Designing an antibody Fv against a UPF0758 family protein

The target was a UPF0758 family protein from Gammaproteobacteria, possibly a single domain of it: MSERYSEYFSPVTPITKDAFKTRPCSLPLSHPDFKRPLASEVKALRKILGFSQADLGRLAGKRVTSKGCSHVRKWETDENKSEHRSIDLGVWRMMLYCAGVCSIGDDLDFIYNH

The starting Fv, numbered sequentially along each chain, was: VH: EVQLEQSGAELMKPGASVKISCKATGYTFTGYFMEWIKQRPGHSLEWIGEIFLFRGKTYYNEKVKGKVTFTADASSNTAYMQLSSLTSEDSAVYYCARSGYGEHYWGQGTTLTVSS VL: DIELTQSPATLSVTPGDSVSLSCRASQSVENVLHWYQQKSHESPRLLIKYASTRDSGIPSRFSGSGSGTDFTLSINSVETEDFGVYFCQQTFKWPPTFGGGTKLDIK

Predicted starting complex, target first:
Amino acid sequence: MSERYSEYFSPVTPITKDAFKTRPCSLPLSHPDFKRPLASEVKALRKILGFSQADLGRLAGKRVTSKGCSHVRKWETDENKSEHRSIDLGVWRMMLYCAGVCSIGDDLDFIYNH
Amino acid sequence: EVQLEQSGAELMKPGASVKISCKATGYTFTGYFMEWIKQRPGHSLEWIGEIFLFRGKTYYNEKVKGKVTFTADASSNTAYMQLSSLTSEDSAVYYCARSGYGEHYWGQGTTLTVSS
Amino acid sequence: DIELTQSPATLSVTPGDSVSLSCRASQSVENVLHWYQQKSHESPRLLIKYASTRDSGIPSRFSGSGSGTDFTLSINSVETEDFGVYFCQQTFKWPPTFGGGTKLDIK
Repeated sequence: MSERYSEYFSPVTPITKDAFKTRPCSLPLSHPDFKRPLASEVKALRKILGFSQADLGRLAGKRVTSKGCSHVRKWETDENKSEHRSIDLGVWRMMLYCAGVCSIGDDLDFIYNH
Repeated sequence: EVQLEQSGAELMKPGASVKISCKATGYTFTGYFMEWIKQRPGHSLEWIGEIFLFRGKTYYNEKVKGKVTFTADASSNTAYMQLSSLTSEDSAVYYCARSGYGEHYWGQGTTLTVSS
Repeated sequence: DIELTQSPATLSVTPGDSVSLSCRASQSVENVLHWYQQKSHESPRLLIKYASTRDSGIPSRFSGSGSGTDFTLSINSVETEDFGVYFCQQTFKWPPTFGGGTKLDIK
């Protein structure tokens, strides 16, 4: 309802790297509050990086054809559709590193201090 | 230590073009985006846009569309901003900046004066 | 674009005074708001990131608070090196925008 929507926690899809910094999907993977990125978040971070779906597919070591990369397309498909597949979390961390949201040093510090 | 060194002050005539450089020096594996910020005398800071250094992908504030072009040379760790068709409104200090990985680096600024 | 409105525009104080500087956003920026200090003839220096987190090396007399649309930078017991202009910046939505600044002058 329009009069109630301001009360719902509805995650606003981040469209800047700084907005990503504060999201649960940017926490180290072993952090208890970590949450898998949403399809919309995968797409948004890919766009921040300026990657095509084929570029991301190559980063992820996935098959890329003249039609692009089906793995990436499925990662970015709405979670309620049968075609959706979760992004490989190692690939997700690489995207965050490339964008400057976090570094590998952050992850290493986390596992050695916790 | 990482530093961002910008090219020196420029005095230009209306209608000309100018190219400002920003070179990262020192040891760095950080930051893949270089941002450009404008500050007119007595005014606030205005974000101009950014370039992804490895791919040369550029993002411009709509307010500067057609005025500004970013380029980069990844082998020398240097970014460039070109301003075209200069007017007195382009007189400002221009900063390059890198942010990310919890780090923030700003260049020393390049003063551009456009006068007849 | 998200507009940031800072107040007051100028604040004249004596060293030792405590001050609060306001930044108001035209729409919510959550906590993705940062504070910078700029001294005469220098580049901006980050003070506070994400509304309330001091950057490394920033004295504890600086603190930030707020979320959503209303933000405050507080300086407890102003020192002579604190005089200059203070800017807020949001990086929540594209494009990033800055406030108009608050000038902190010595009385």

All structures and binding effects described here, however reasonable, were computed rather than measured.

The first candidate, VL Y50E, scored level with the starting design. The tyrosine had rested against target D18, K21 and T22 and hydrogen-bonded to the D18 backbone. Glutamate instead formed a salt bridge with target K21. The pose shifted, pairing VH E50 with target K17 but separating VH Y101 from target Y97 and G100. Gains and losses apparently cancelled, and the start remained the working design.

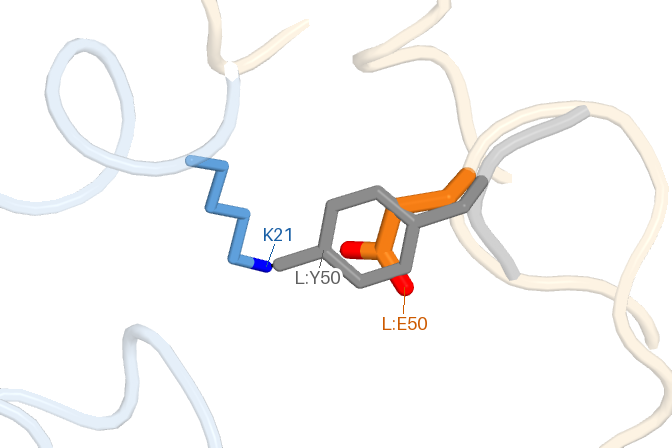
VL Y50E beside target K21, with the old binder laid onto the new pose, the old side chain gray, the new one orange and the target blue. Here and below, any dashes link polar atoms that lie close in one sampled model; the text counts only contacts that most of the models share.

VL Y50F left predicted binding essentially unchanged and was not kept. Phenylalanine preserved the packing against target D18, K21 and T22 but had no hydroxyl for the backbone hydrogen bond. That bond was either worth little or offset by a salt bridge that appeared between VH E50 and target K17.

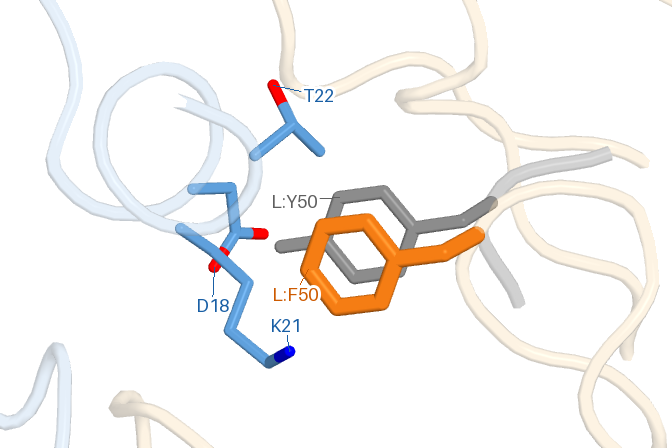
VL Y50F with target D18, K21 and T22.

VH Y32N + VL N31D + VL Y50S scored far below the working design. VH Y32 had made no lasting contact and VL N31 had only grazed target T22, so the loss of the VL Y50 ring was a natural suspect. However, no reliable pose emerged, and the swaps could not be judged separately.

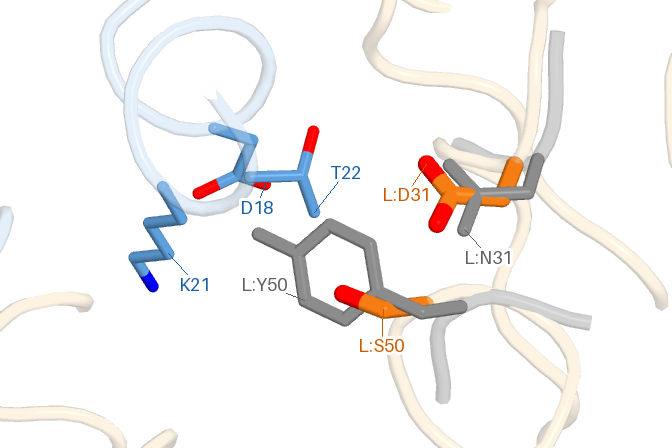
VL Y50S and VL N31D with target D18, K21 and T22.

The calculation strongly disfavored VH E50G + VH F52L, again without settling on a pose. VH E50 had lain at the edge of target K17, and VH F52 against target L49. Removing a charge near the lysine and reshaping a hydrophobic contact could each have contributed.

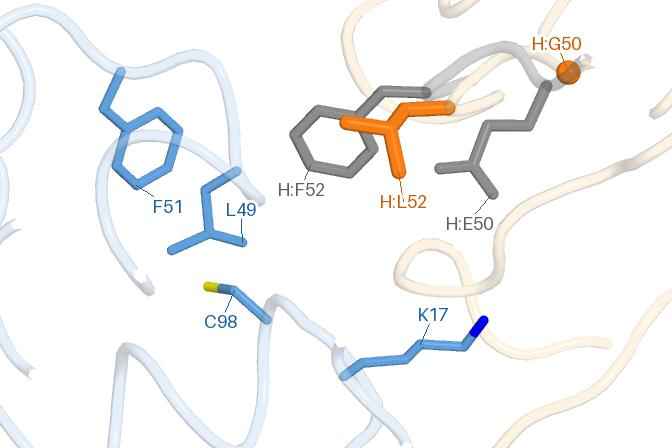
VH F52L and VH E50G laid onto the earlier pose, with target K17, L49, F51 and C98.

VH R55N + VL Y50R was predicted to weaken binding greatly. VH R55 had leaned on target F51 and formed a salt bridge with target D55, whereas the shorter, neutral asparagine bonded to the backbone of target L49 and G50. The new VL arginine left the tyrosine's patch to pair with target D106, and VH Y101 lost its bonds to target Y97 and G100. The new polar contacts seemed a poor exchange for those given up.

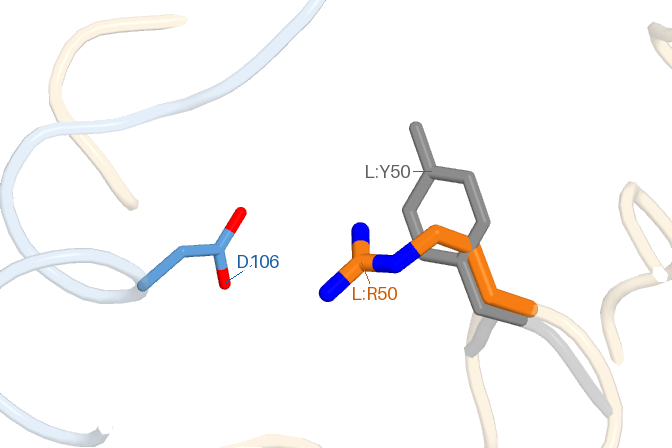
VL Y50R with target D106, the old binder laid onto the new pose.

VH Y101V + VL F92S made no appreciable difference to expected affinity and was set aside. Valine lost the bond to target Y97 but found packing against target K21, G100 and V101. It also retained the main-chain hydrogen bond to target G100, a kind of bond that needs no particular side chain. Serine gave up the phenylalanine's packing on target A19.

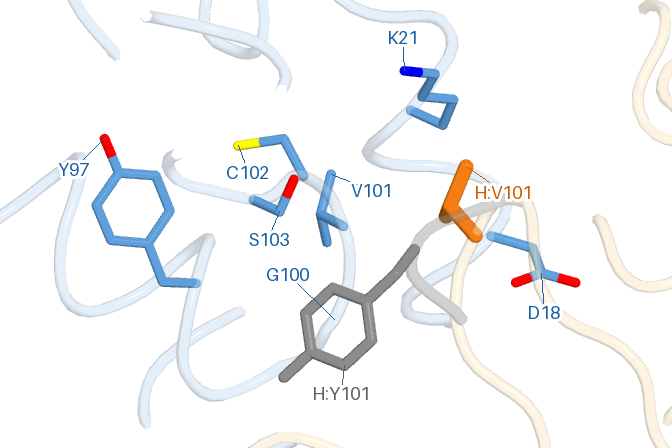
VH Y101V with target residues including K21, Y97, G100 and V101.

VH G100R was predicted to destabilize the complex severely. The glycine had just brushed target G100, and the variant had no dependable pose. A long, charged side chain probably did not fit this part of CDR-H3, or disturbed a loop shape that glycine allowed.

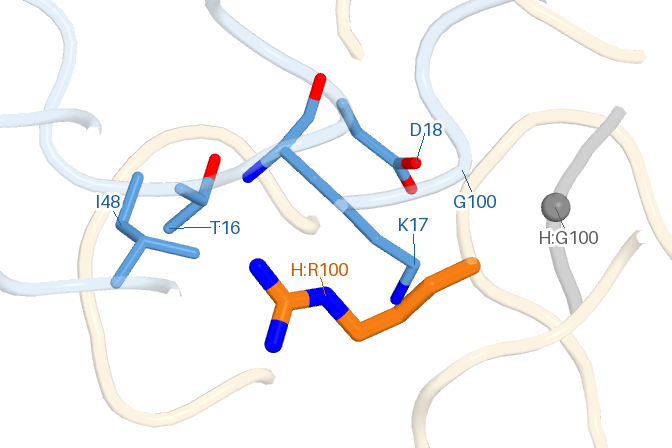
VH G100R laid onto the earlier pose, with target T16, K17, D18, I48 and G100.

VH G100S + VL V32K scored below the working design. Serine added a hydrogen bond to the backbone of target C98, but lysine abandoned the valine's packing on target D18 and formed no steady salt bridge in its place. The pose moved, and VH Y101 lost its bonds to target Y97 and G100. Placing a positive charge near an acid did not ensure that they paired.

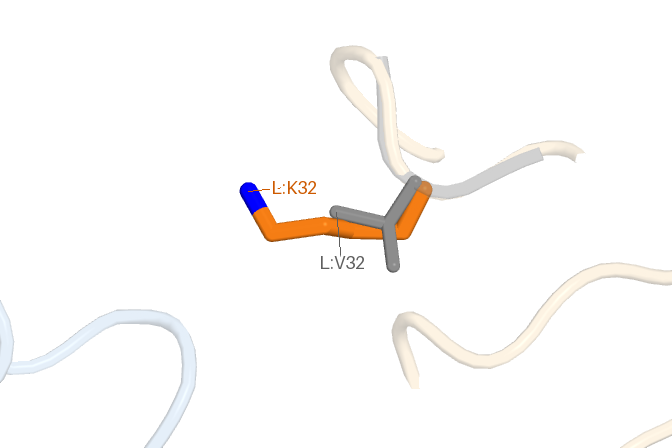
VL V32K, the old binder laid onto the new pose, with no target residue near enough to draw.

VL W94Y was predicted to strengthen binding and became the working design. Tryptophan had only skimmed target I15 and T16, while tyrosine settled against both, suggesting that the smaller ring fitted this loop better. Elsewhere, VH G31 gained a main-chain bond with target C98, VL V32 reached target A19, and VL Y50 bonded to the side chain of target D18. VH Y59 lost its bonds to the backbone of target K47 and I48, so the effects extended well beyond the swap.

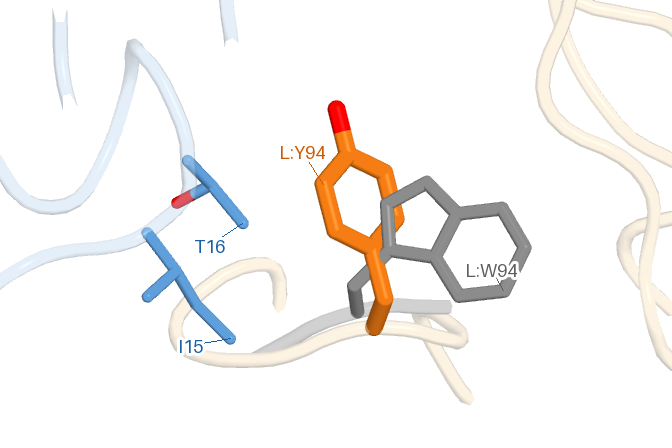
VL W94Y with target I15 and T16.

VL V32I was expected to reduce affinity. Isoleucine kept the valine's contacts with target D18 and A19 and added target T22. Across the interface, however, VH G31 lost its bond to target C98 and VH R55 came off target F51. The extra bulk may have changed how the whole Fv was seated.

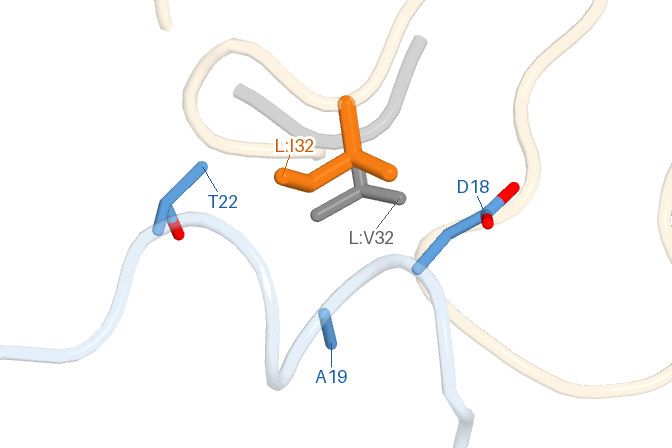
VL V32I with target D18, A19 and T22.

VH Y101K + VL T91I + VL Y94R was heavily disfavored by the calculation. Lysine held the main-chain bond to target G100 but lost the bond to target Y97 and much of the ring's packing. Isoleucine lacked the hydroxyl that threonine had offered target D18. Arginine traded packing on target I15 and T16 for a bond to the I15 backbone. Any of these losses could have mattered.

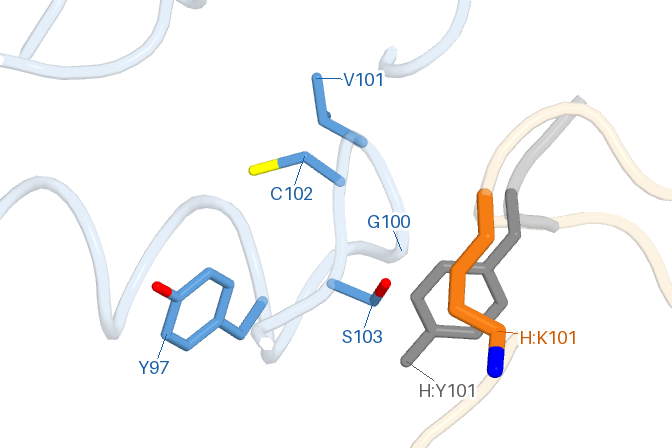
VH Y101K with target Y97, G100, V101, C102 and S103.

VH F33Y + VH H104Y was predicted to stabilize the complex, and both swaps were carried forward. VH Y33 stayed against target K17 and added packing and a backbone hydrogen bond at target A99. VH Y104 hydrogen-bonded to target D18, where histidine had made no lasting contact, and VH E35 gained a salt bridge with target K17. Both tyrosines appeared to bring a hydroxyl within reach of an acceptor, though neither was tested alone.

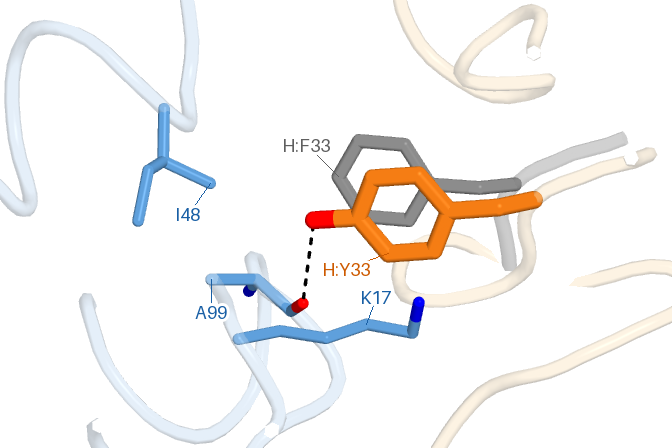
VH F33Y with target K17, I48 and A99.

VL E30G scored below this new working design. Glycine removed the salt bridge to target R23, and neighboring VL N31 slipped off target T22. As a lone swap, it suggested that the glutamate was useful for its charge and perhaps for positioning CDR-L1.

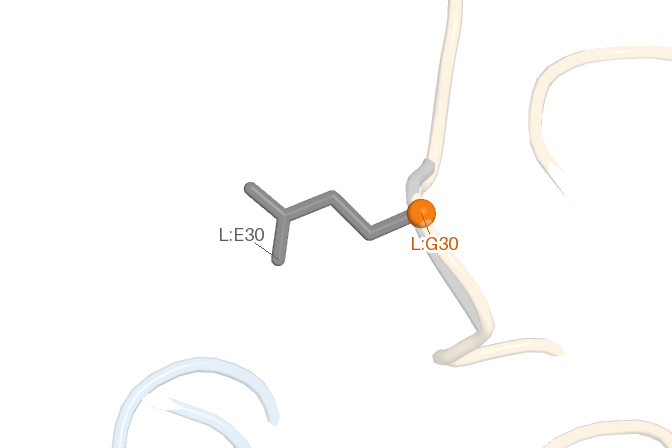
VL E30G, the old binder laid onto the new pose, with no target residue in drawing range.

For VH Y33F + VH K57I + VL T91Y, expected affinity fell sharply. Returning to phenylalanine undid the contacts with target A99, and isoleucine could not replace the lysine's bond to the backbone of target K47. VL Y91 lay against target T16 and D18 but lacked the threonine's hydrogen bond to D18. That aspartate also lost its side-chain bond with VL Y50, while gaining one with VL H34. Each swap removed a polar contact, so the cost may have been shared.

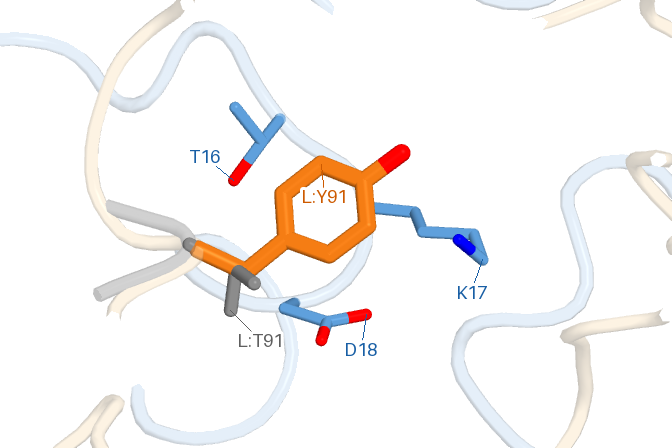
VL T91Y with target T16, K17 and D18.

VH R55I + VL Y50E scored far below the working design and yielded no trustworthy pose. Isoleucine could reproduce neither the arginine's salt bridge with target D55 nor its bond to the backbone of target G50. Glutamate put an acid where tyrosine had bonded to target D18. VL Y50E alone had been neutral, which cast suspicion on VH R55I, but that result came from an earlier design.

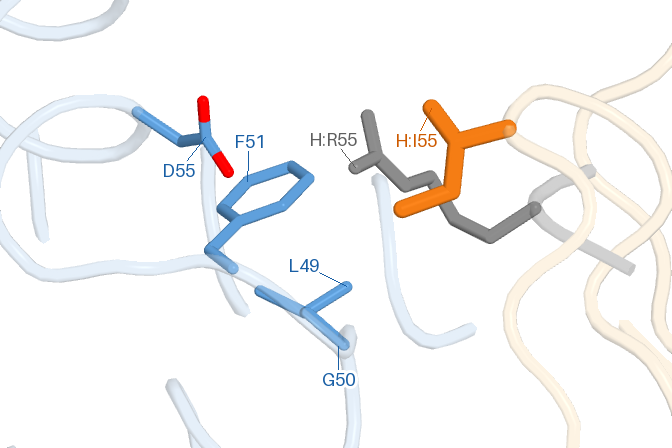
VH R55I with target L49, G50, F51 and D55.

VH S99H + VH G102S was predicted to weaken binding markedly. Histidine replaced the serine's hydrogen bond to target K17 with simple packing, and VH S102 lost the glycine's faint contact with target K21. Although some contacts appeared elsewhere, VH Y33 left target A99 and VH G31 left target C98. As at VH position 100, larger residues seemed hard to accommodate.

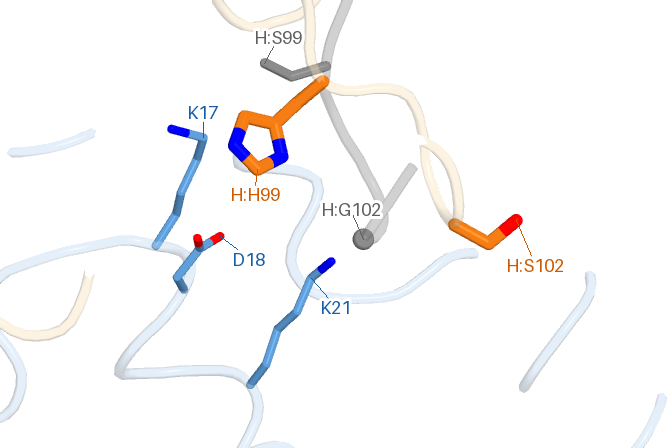
VH S99H and VH G102S with target K17, D18 and K21.

The calculation favored VL N31I + VL F92N + VL P96L, which became the working design. Isoleucine lay against target T22, as asparagine had. VL N92 kept the main-chain bond to target T16 but shed the ring's packing on target V12 and A19. Leucine came lightly against target T16, where proline had made no steady contact, and VL K93 gained packing on target I15. These modest changes did not clearly explain the gain.

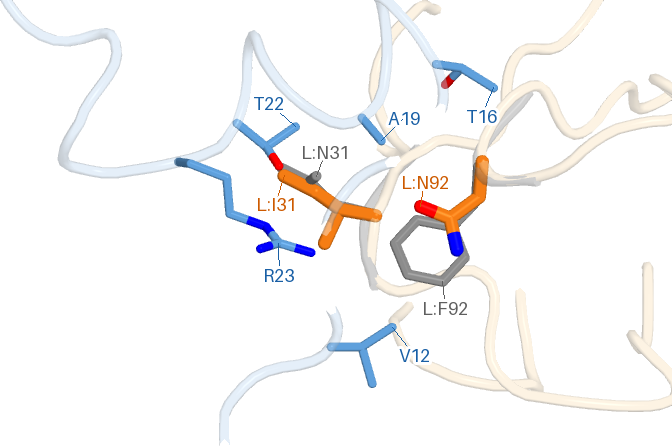
VL F92N and VL N31I with target V12, T16, A19, T22 and R23.

VH Y33K + VL Y50F was predicted to destabilize the complex greatly, leaving no credible pose. Lysine removed the ring that had lain on target K17 and A99 and probably brought like charges together at K17. Phenylalanine removed the hydroxyl bonded to the backbone of target D18. Since VL Y50F had been tolerated in the starting design, the lysine was the likelier cause.

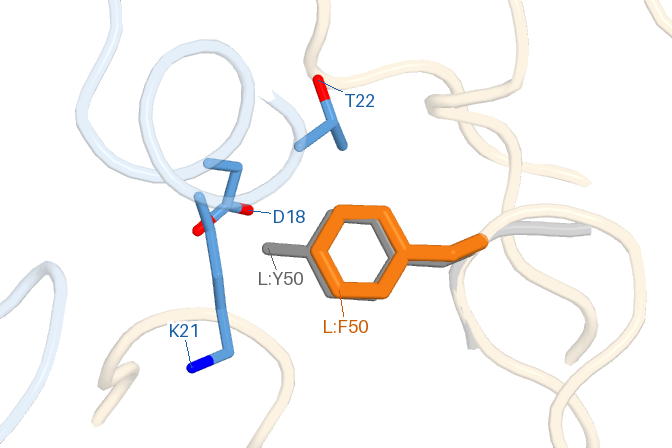
VL Y50F laid onto the earlier pose, with target D18, K21 and T22.

The best design overall carried VH F33Y + VH H104Y + VL N31I + VL F92N + VL W94Y + VL P96L. It scored far above the start, and its interface was modelled with confidence.

Its sequence was: VH: EVQLEQSGAELMKPGASVKISCKATGYTFTGYYMEWIKQRPGHSLEWIGEIFLFRGKTYYNEKVKGKVTFTADASSNTAYMQLSSLTSEDSAVYYCARSGYGEYYWGQGTTLTVSS VL: DIELTQSPATLSVTPGDSVSLSCRASQSVEIVLHWYQQKSHESPRLLIKYASTRDSGIPSRFSGSGSGTDFTLSINSVETEDFGVYFCQQTNKYPLTFGGGTKLDIK

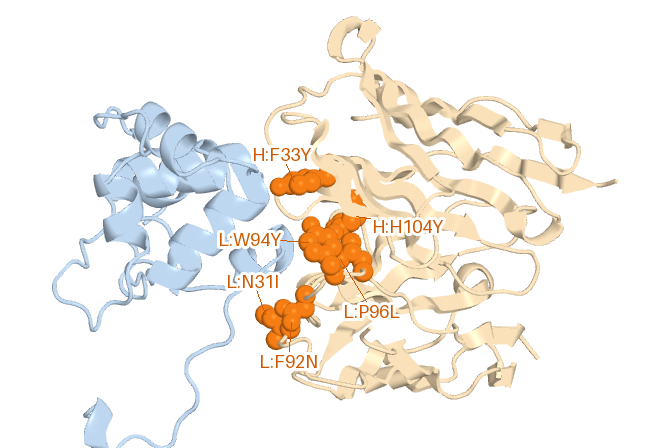
The whole final complex, with the target pale blue, the binder pale orange and side chains that differ from the start as orange spheres.

Taken together, the predictions favored a binder that surrounded target K17 and D18 with polar partners and rings. Target K17 took an acid at VH 35, a small hydrogen-bonding residue at VH 99 and a tyrosine at VH 33 that also reached target A99. Target D18 took hydroxyls from VL T91 and VH Y104, with packing from VL V32 and VL Y50. On either side, the calculation preferred tyrosine to tryptophan at VL 94, against target T16, and glutamate to glycine at VL 30, opposite target R23. VL I31, N92 and L96 were favored as a set. The heavy chain completed the interface, with F52, F54, R55 and K57 along target K47 to F51, and main-chain bonds from VH G31 and VH Y101 to target C98 and G100.

The predictions argued against enlarging VH S99, G100 or G102, replacing VL V32 with something bulkier, putting a positive charge at VH 33, or giving up the polar contacts of VH R55 and VL T91, although several of these warnings rested on combined swaps. VL 50 and VH 101 tolerated some substitution in the starting design. A new local contact was not enough for a favorable prediction, and candidates that gained one often lost others across the interface.